The target was a PemK/MazF family toxin of a type II toxin-antitoxin system from Finegoldia, with the sequence: MNNSSKEWSIYKVRFPYYNSKTNRIDYKSRPFLIIKEADNKFPKDYNALPVSKITDRSRRHVKYDVEINNNDYPNLNLTQPISFIRIHKMQTVNEKDLYAAIVTDIDAEYPDLVANIKLLIEEYYTNFK

The starting antibody Fv, numbered sequentially along each chain, was: VH: QVQLQESGPGLVKPSETLSLTCTVSGFSVSTNVIHWVRQAPGKGLEWLGVIFQGGRTVYNTPFTSRLTISVDTSKNQFSLKLSSVTAADTAVYYCAREPQGNKAHWGQGTLVTVSS VL: EIVLTQSPDFQSVTPKEKVTITCRASQSIDSHLHWYQQKPDQSPKLLIKHASRLASGIPSRFSGSGSGTDFTLTINSLEAEDAATYYCQQYDAFPITFGQGTKLEIK

Modelled complex:
Amino acid sequence: MNNSSKEWSIYKVRFPYYNSKTNRIDYKSRPFLIIKEADNKFPKDYNALPVSKITDRSRRHVKYDVEINNNDYPNLNLTQPISFIRIHKMQTVNEKDLYAAIVTDIDAEYPDLVANIKLLIEEYYTNFK
Amino acid sequence: QVQLQESGPGLVKPSETLSLTCTVSGFSVSTNVIHWVRQAPGKGLEWLGVIFQGGRTVYNTPFTSRLTISVDTSKNQFSLKLSSVTAADTAVYYCAREPQGNKAHWGQGTLVTVSS
Amino acid sequence: EIVLTQSPDFQSVTPKEKVTITCRASQSIDSHLHWYQQKPDQSPKLLIKHASRLASGIPSRFSGSGSGTDFTLTINSLEAEDAATYYCQQYDAFPITFGQGTKLEIK
Repeated sequence: MNNSSKEWSIYKVRFPYYNSKTNRIDYKSRPFLIIKEADNKFPKDYNALPVSKITDRSRRHVKYDVEINNNDYPNLNLTQPISFIRIHKMQTVNEKDLYAAIVTDIDAEYPDLVANIKLLIEEYYTNFK
Repeated sequence: QVQLQESGPGLVKPSETLSLTCTVSGFSVSTNVIHWVRQAPGKGLEWLGVIFQGGRTVYNTPFTSRLTISVDTSKNQFSLKLSSVTAADTAVYYCAREPQGNKAHWGQGTLVTVSS
Repeated sequence: EIVLTQSPDFQSVTPKEKVTITCRASQSIDSHLHWYQQKPDQSPKLLIKHASRLASGIPSRFSGSGSGTDFTLTINSLEAEDAATYYCQQYDAFPITFGQGTKLEIK
């Protein structure tokens, strides 16, 4: 089985957080775009980008928040009219926390979107001087 | 319905600048990606460049010094300028949107002849 | 840059026969390849997206297969309207490149 088959898919990812109102560890899910395998161990770690709505425009990064209009990208199966793929917020997610695929194989469906994301990842993460 | 239409002068003199527009309808220019491709008479397809949402461009290597691709969101238009043209730049020029779902959309193409 | 080499350059084919066109990439492009059909004086028309996905409105006699460096476009039962030039196009890396084309004619 090719474990890289999750690359360029959007998954709902479960994350624990401390709920200060209840003093408990609670869970929320967020969509993440899977970029690549981080290792080859089971369950695998993946490098992924959060997919988010950004209701406070002052928190939007002009360059590294890639805007997704759902009318132009209906086959991403996102629920918000406008979402953002946050290039500068890459993080590691573990396969055990991927609990629902939203869309698979977006490099097949939207190759130019993927090309733009790859270029922005390269710019942001390799431009250390 | 999605439409792309190239327009511009059919004849351009050598050393001048070739200038084309691609007028679009049925999708938003601000969130879509447009490629420019050309085809010399009797020859294959040659990719010129792409403009992404946000205005980022990537150009094919031979054209990086001569080519400008731009967008005017208020007019729903993309533009191509190719400077210092020669007879080798004679071609049909196409604008094309990336495949969306299972469809690709290309303009009908416009022939540009470079001749004195 | 990634060079795409198509084979054959030209083929004259009898209706209802099976036709196979190949496209070889100079390096792995995973499945990042499209197939286009172009008739004289027309814009290219998408046939196959992402190596194997049939485009909307394209007859099921067309199919694509392959990954990595070797790709195949197949027309299972050629019809007269399939006379055209066929191009593969990779989108794995910039610059975007096309194969040199394969011209099919009907005998």

All structures and mutational effects described here were computed, and none was measured experimentally.

The heavy-chain mutation H:F52Y was predicted to diminish binding severely. In CDR-H2, H:F52 lay against the helical target residues A115, N116 and L119, whereas the mutant could not be placed reliably on the target. Tyrosine differs only by a hydroxyl group, which suggested that this site lacked either the room or a hydrogen-bonding partner for it.

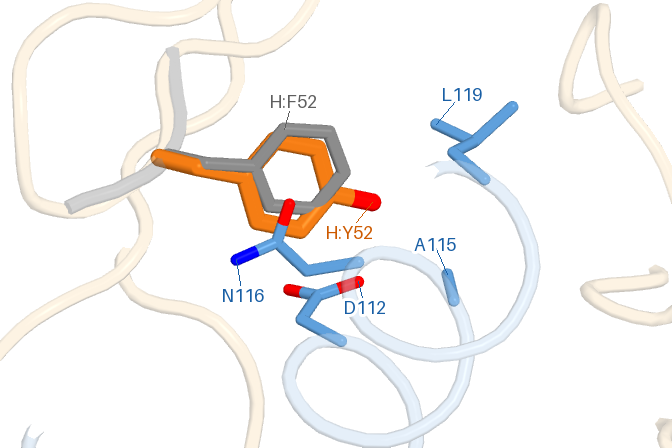
H:F52Y overlaid on the parent pose, with the old side chain in gray, the new one in orange and target residues D112, A115, N116 and L119 in blue. These views use one predicted model apiece and draw its polar contacts as dashes; some don't hold up in repeat predictions, and the text doesn't count them.

In the same loop, H:R56M was also predicted to diminish binding greatly. The arginine had formed a salt bridge with target E123 while lying near the like charge of target K63. Methionine removed both the attraction and the repulsion, but without a dependable model of the mutant complex, the loss could not be assigned to the salt bridge alone.

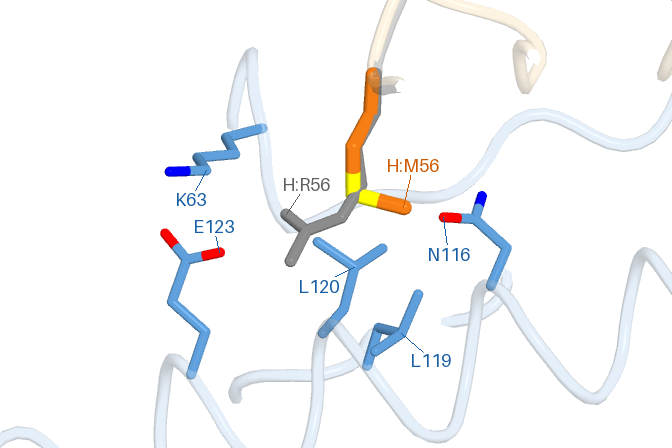
H:R56M overlaid on the parent pose, with target K63, N116, L119, L120 and E123.

Predicted binding fell sharply with the light-chain mutation L:Y91M. This CDR-L3 tyrosine had rested on target P111, and the mutant's binding mode was uncertain. Aromatic rings stack favorably on proline, and a flexible methionine probably could not supply an equivalent flat surface.

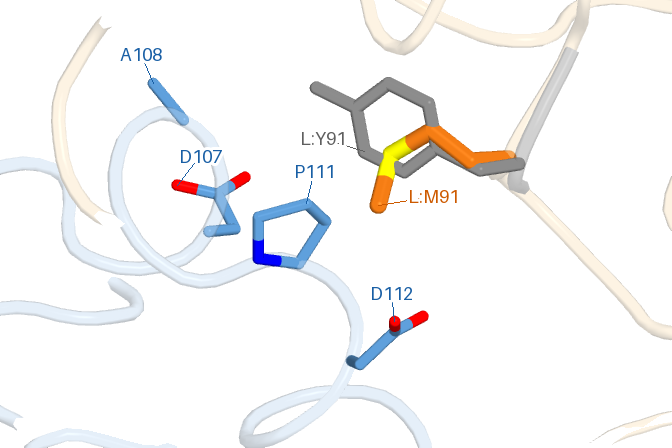
L:Y91M overlaid on the parent pose, with target D107, A108, P111 and D112.

The L:F94T mutation, also in CDR-L3, was predicted to diminish binding substantially. The phenylalanine had covered target A115 and L119, sharing this nonpolar patch with H:F52. No trustworthy arrangement emerged with threonine, which was presumably too short and polar to take over that role.

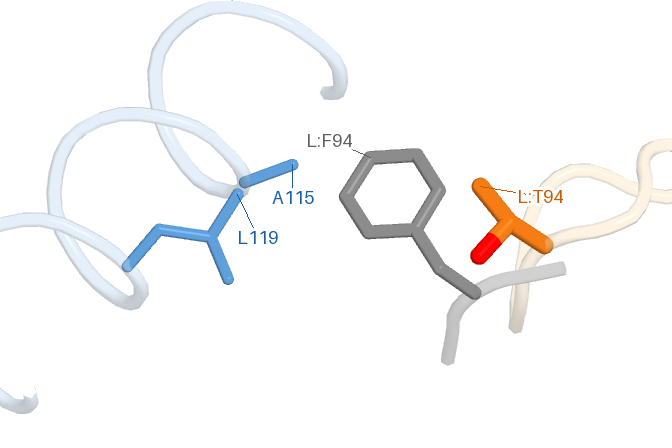
L:F94T beside target A115 and L119.

In CDR-H3, H:G101E left predicted binding essentially unchanged. Glycine had only grazed target N75 and E109, while glutamate lay against target P74 and made a backbone hydrogen bond to E109. Elsewhere, H:R56 gained contact with target L120. These additions brought no net advantage, and the starting design remained the parent sequence.

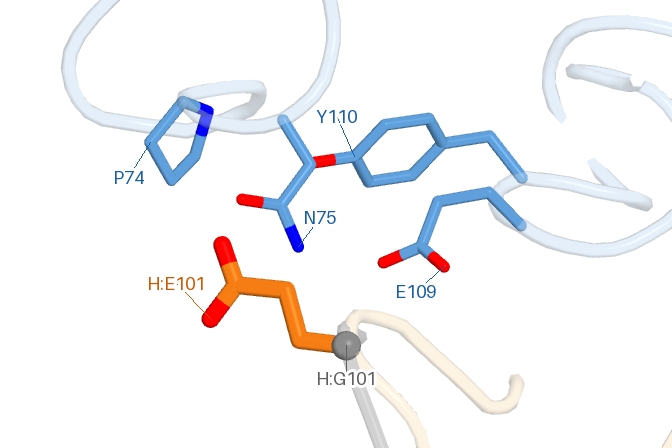
H:G101E with target P74, N75, E109 and Y110.

At the adjacent position, H:Q100H was predicted to boost binding. Glutamine had leaned on target Y110; histidine kept that contact, reached target Y73 and hydrogen-bonded to the backbone of target D72. A ring capable of both aromatic packing and hydrogen bonding appeared well suited to this tyrosine-lined site. H:G101 also gained a main-chain hydrogen bond with the backbone of target E109, while the framework residue L:K49 lost its contacts with E109. This mutant became the parent sequence.

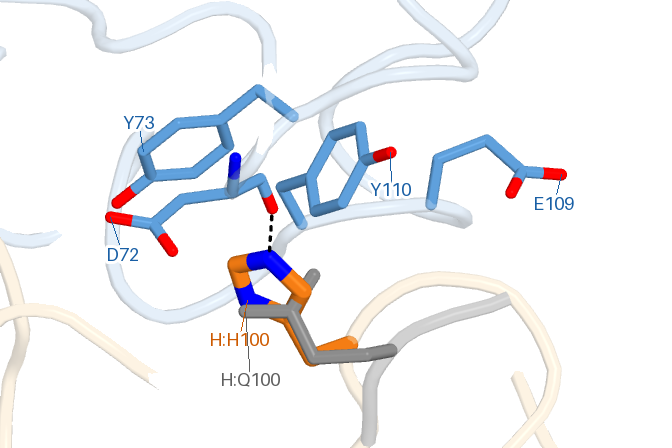
H:Q100H with target D72, Y73, E109 and Y110.

The CDR-H3 mutation H:E98G gave a large predicted boost to binding. Glutamate had pressed against target D112, bringing negative charges together, whereas glycine scarcely reached that residue. L:K49 also acquired a hydrogen bond to the backbone of target A108. Relief of charge repulsion was the likeliest explanation, although reduced crowding or altered loop flexibility may have contributed. The mutation was carried forward alongside H:Q100H.

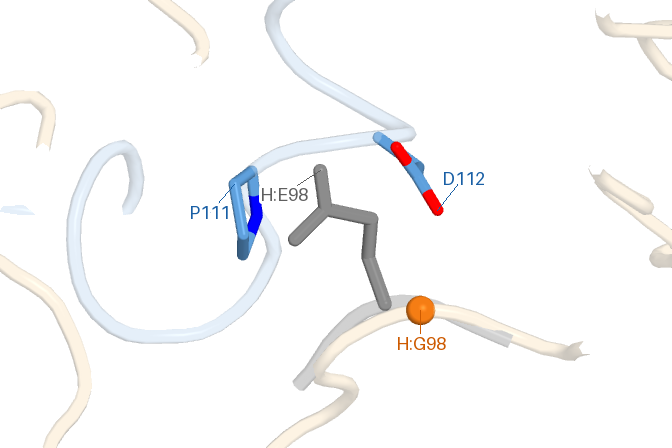
H:E98G with target P111 and D112.

Introducing H:Q53H into CDR-H2 had no appreciable effect on predicted binding. The glutamine's hydrogen bond to the backbone of target E67 disappeared, and histidine found no lasting partner. New contacts of H:V58 with target L119, and of L:H32 and L:Y91 with target D107, may have compensated. The parent sequence was retained.

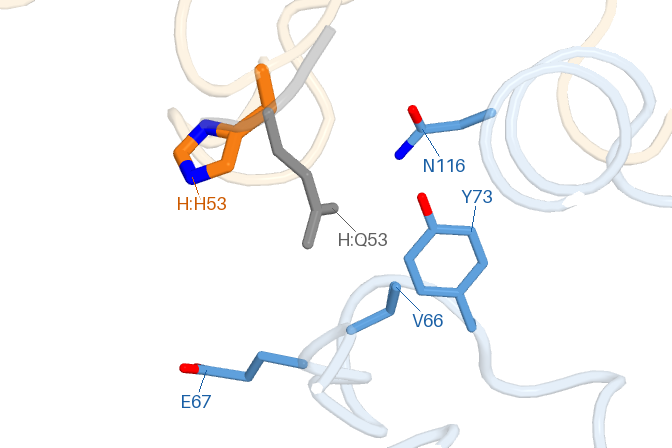
H:Q53H with target V66, E67, Y73 and N116.

The H:F27V mutant was predicted to bind about as well as the parent sequence. This CDR-H1 phenylalanine had merely brushed target D72, and valine made no persistent contact with the target. The ring therefore seemed to contribute little to the interface, and the mutation was not kept.

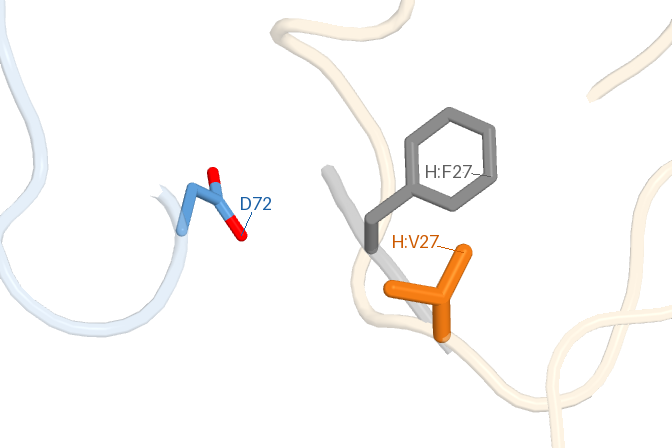
H:F27V near target D72.

The mutation H:P99Y, in CDR-H3, was predicted to diminish binding. Proline had made only marginal contact with target P111, while tyrosine packed against both E109 and P111. However, L:K49 lost its hydrogen bond to the backbone of target A108, and L:R53 no longer rested on that residue. The bulky ring may have displaced these light-chain contacts, or the loop may have needed the rigidity of proline. The mutant was set aside.

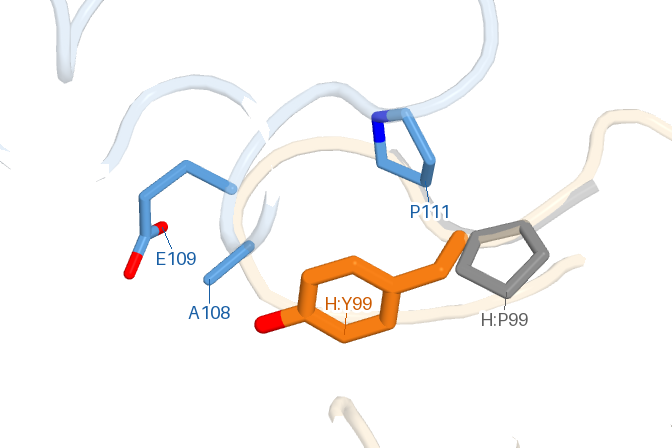
H:P99Y with target A108, E109 and P111.

Shortening a CDR-H1 side chain through H:V33A was predicted to boost binding. Valine and alanine both lay against target D112, so the contacts did not account for the difference. Possibly the smaller group let the aspartate, which also hydrogen-bonded to H:H35, sit with less crowding. The mutation joined H:E98G and H:Q100H in the parent sequence.

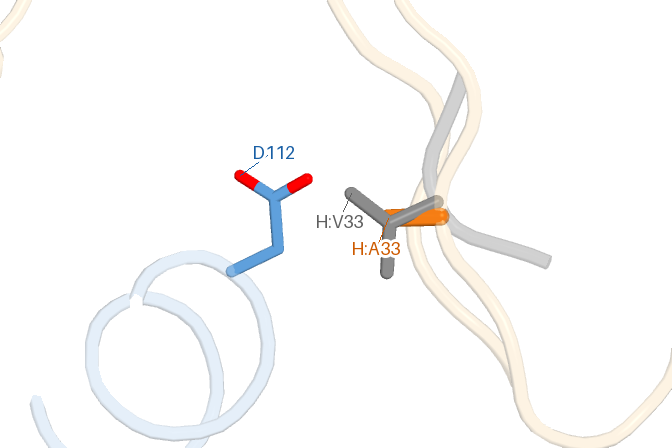
H:V33A beside target D112.

Enlarging the same side chain through H:A33Y diminished predicted binding. Tyrosine preserved the alanine's contact with target D112, extended to target L113 and N116, and formed a hydrogen bond with N116. Since alanine outperformed both valine and tyrosine, space against this helix was probably limited, and accommodating the ring may have cost more than its contacts returned. Alanine was retained.

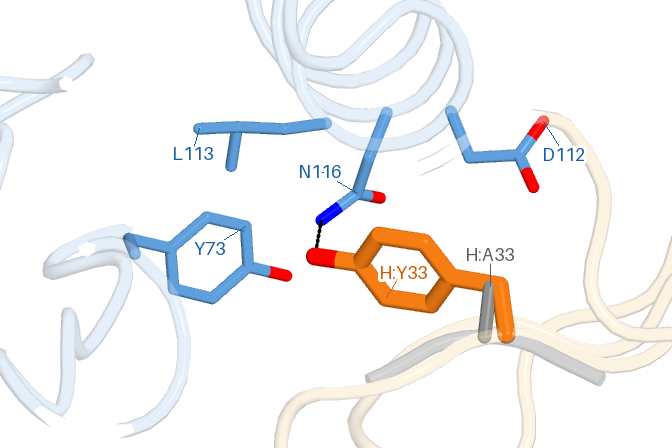
H:A33Y with target Y73, D112, L113 and N116.

With H:R56F in CDR-H2, predicted binding stayed roughly level. In this parent sequence, arginine touched target L119 in addition to pairing with E123 and lying near K63. Phenylalanine gave up the charged interactions and settled on target L119 and L120, while H:Q53 gained contact with target V66. Aromatic packing and the removal of repulsion may thus have offset the lost salt bridge in a way that methionine had not, although the two mutations were made in different backgrounds. The mutation was not adopted.

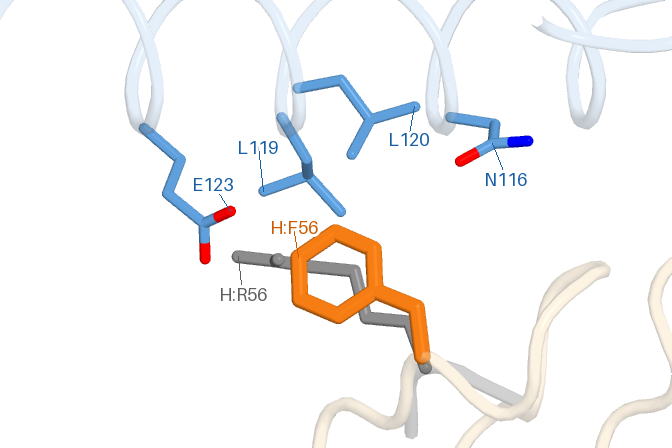
H:R56F with target N116, L119, L120 and E123.

The CDR-H1 mutation H:T31D was predicted neither to boost nor to diminish binding noticeably. Threonine had contacted target E67 and N69 and hydrogen-bonded to target D72. Aspartate hydrogen-bonded to N69 instead and kept the backbone hydrogen bond to target Y73, but placed its charge near E67 and D72. The new bond may have helped to balance these costs, and the parent sequence stayed as it was.

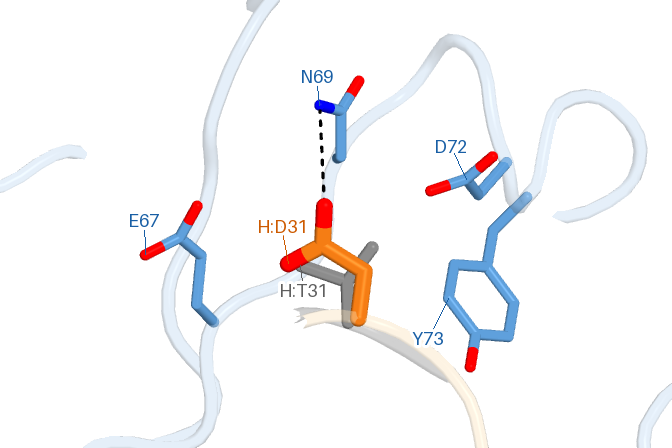
H:T31D with target E67, N69, D72 and Y73.

In the same loop, H:S28E was neutral for predicted binding. Serine and glutamate each hydrogen-bonded to target D72 through their own backbone, which plausibly explained why the side chain mattered so little. The mutation was not carried forward.

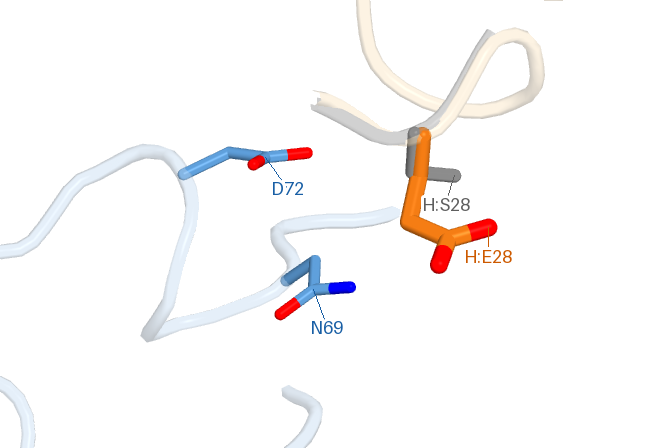
H:S28E with target N69 and D72.

The best design overall combined H:V33A, H:E98G and H:Q100H. It had a confidently modelled interface and was predicted to bind far better than the starting Fv. Its sequence was: VH: QVQLQESGPGLVKPSETLSLTCTVSGFSVSTNAIHWVRQAPGKGLEWLGVIFQGGRTVYNTPFTSRLTISVDTSKNQFSLKLSSVTAADTAVYYCARGPHGNKAHWGQGTLVTVSS VL: EIVLTQSPDFQSVTPKEKVTITCRASQSIDSHLHWYQQKPDQSPKLLIKHASRLASGIPSRFSGSGSGTDFTLTINSLEAEDAATYYCQQYDAFPITFGQGTKLEIK

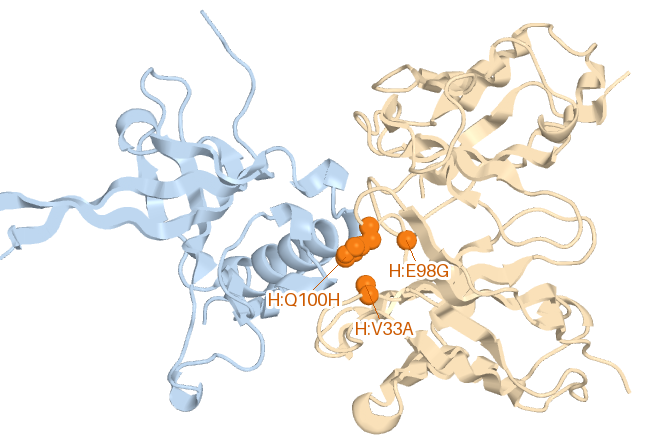
The final complex, with the target in pale blue, the binder in pale orange and the side chains that differ from the start as orange spheres.

Taken together, the predictions favored aromatic side chains against the target's nonpolar helical surface: phenylalanine at H:52 over A115, N116 and L119, phenylalanine at L:94 over L119, and tyrosine at L:91 over P111. Histidine was preferred to glutamine at H:100, between target Y73 and Y110. Opposite target D112, the models favored small, uncharged residues, namely alanine at H:33 and glycine at H:98, with H:H35 supplying a hydrogen bond. Position H:56 accepted either arginine paired with target E123 or phenylalanine against the neighboring leucines. Hydrogen bonds from CDR-H1 to target D72 and salt bridges from L:K49 and L:R53 to target E109 and D105 added to the modelled interface, although most of these were not tested directly.

The predictions disfavored an acidic side chain at H:98 beside target D112, bulk at H:33, tyrosine at H:52 or H:99, methionine at H:56, and the nonaromatic replacements tried at L:91 and L:94. Acidic residues were tolerated at H:28, H:31 and H:101 but offered no gain. Added contacts did not in themselves boost predicted binding, and the largest predicted gain came from removing a side chain that appeared poorly matched to the target surface.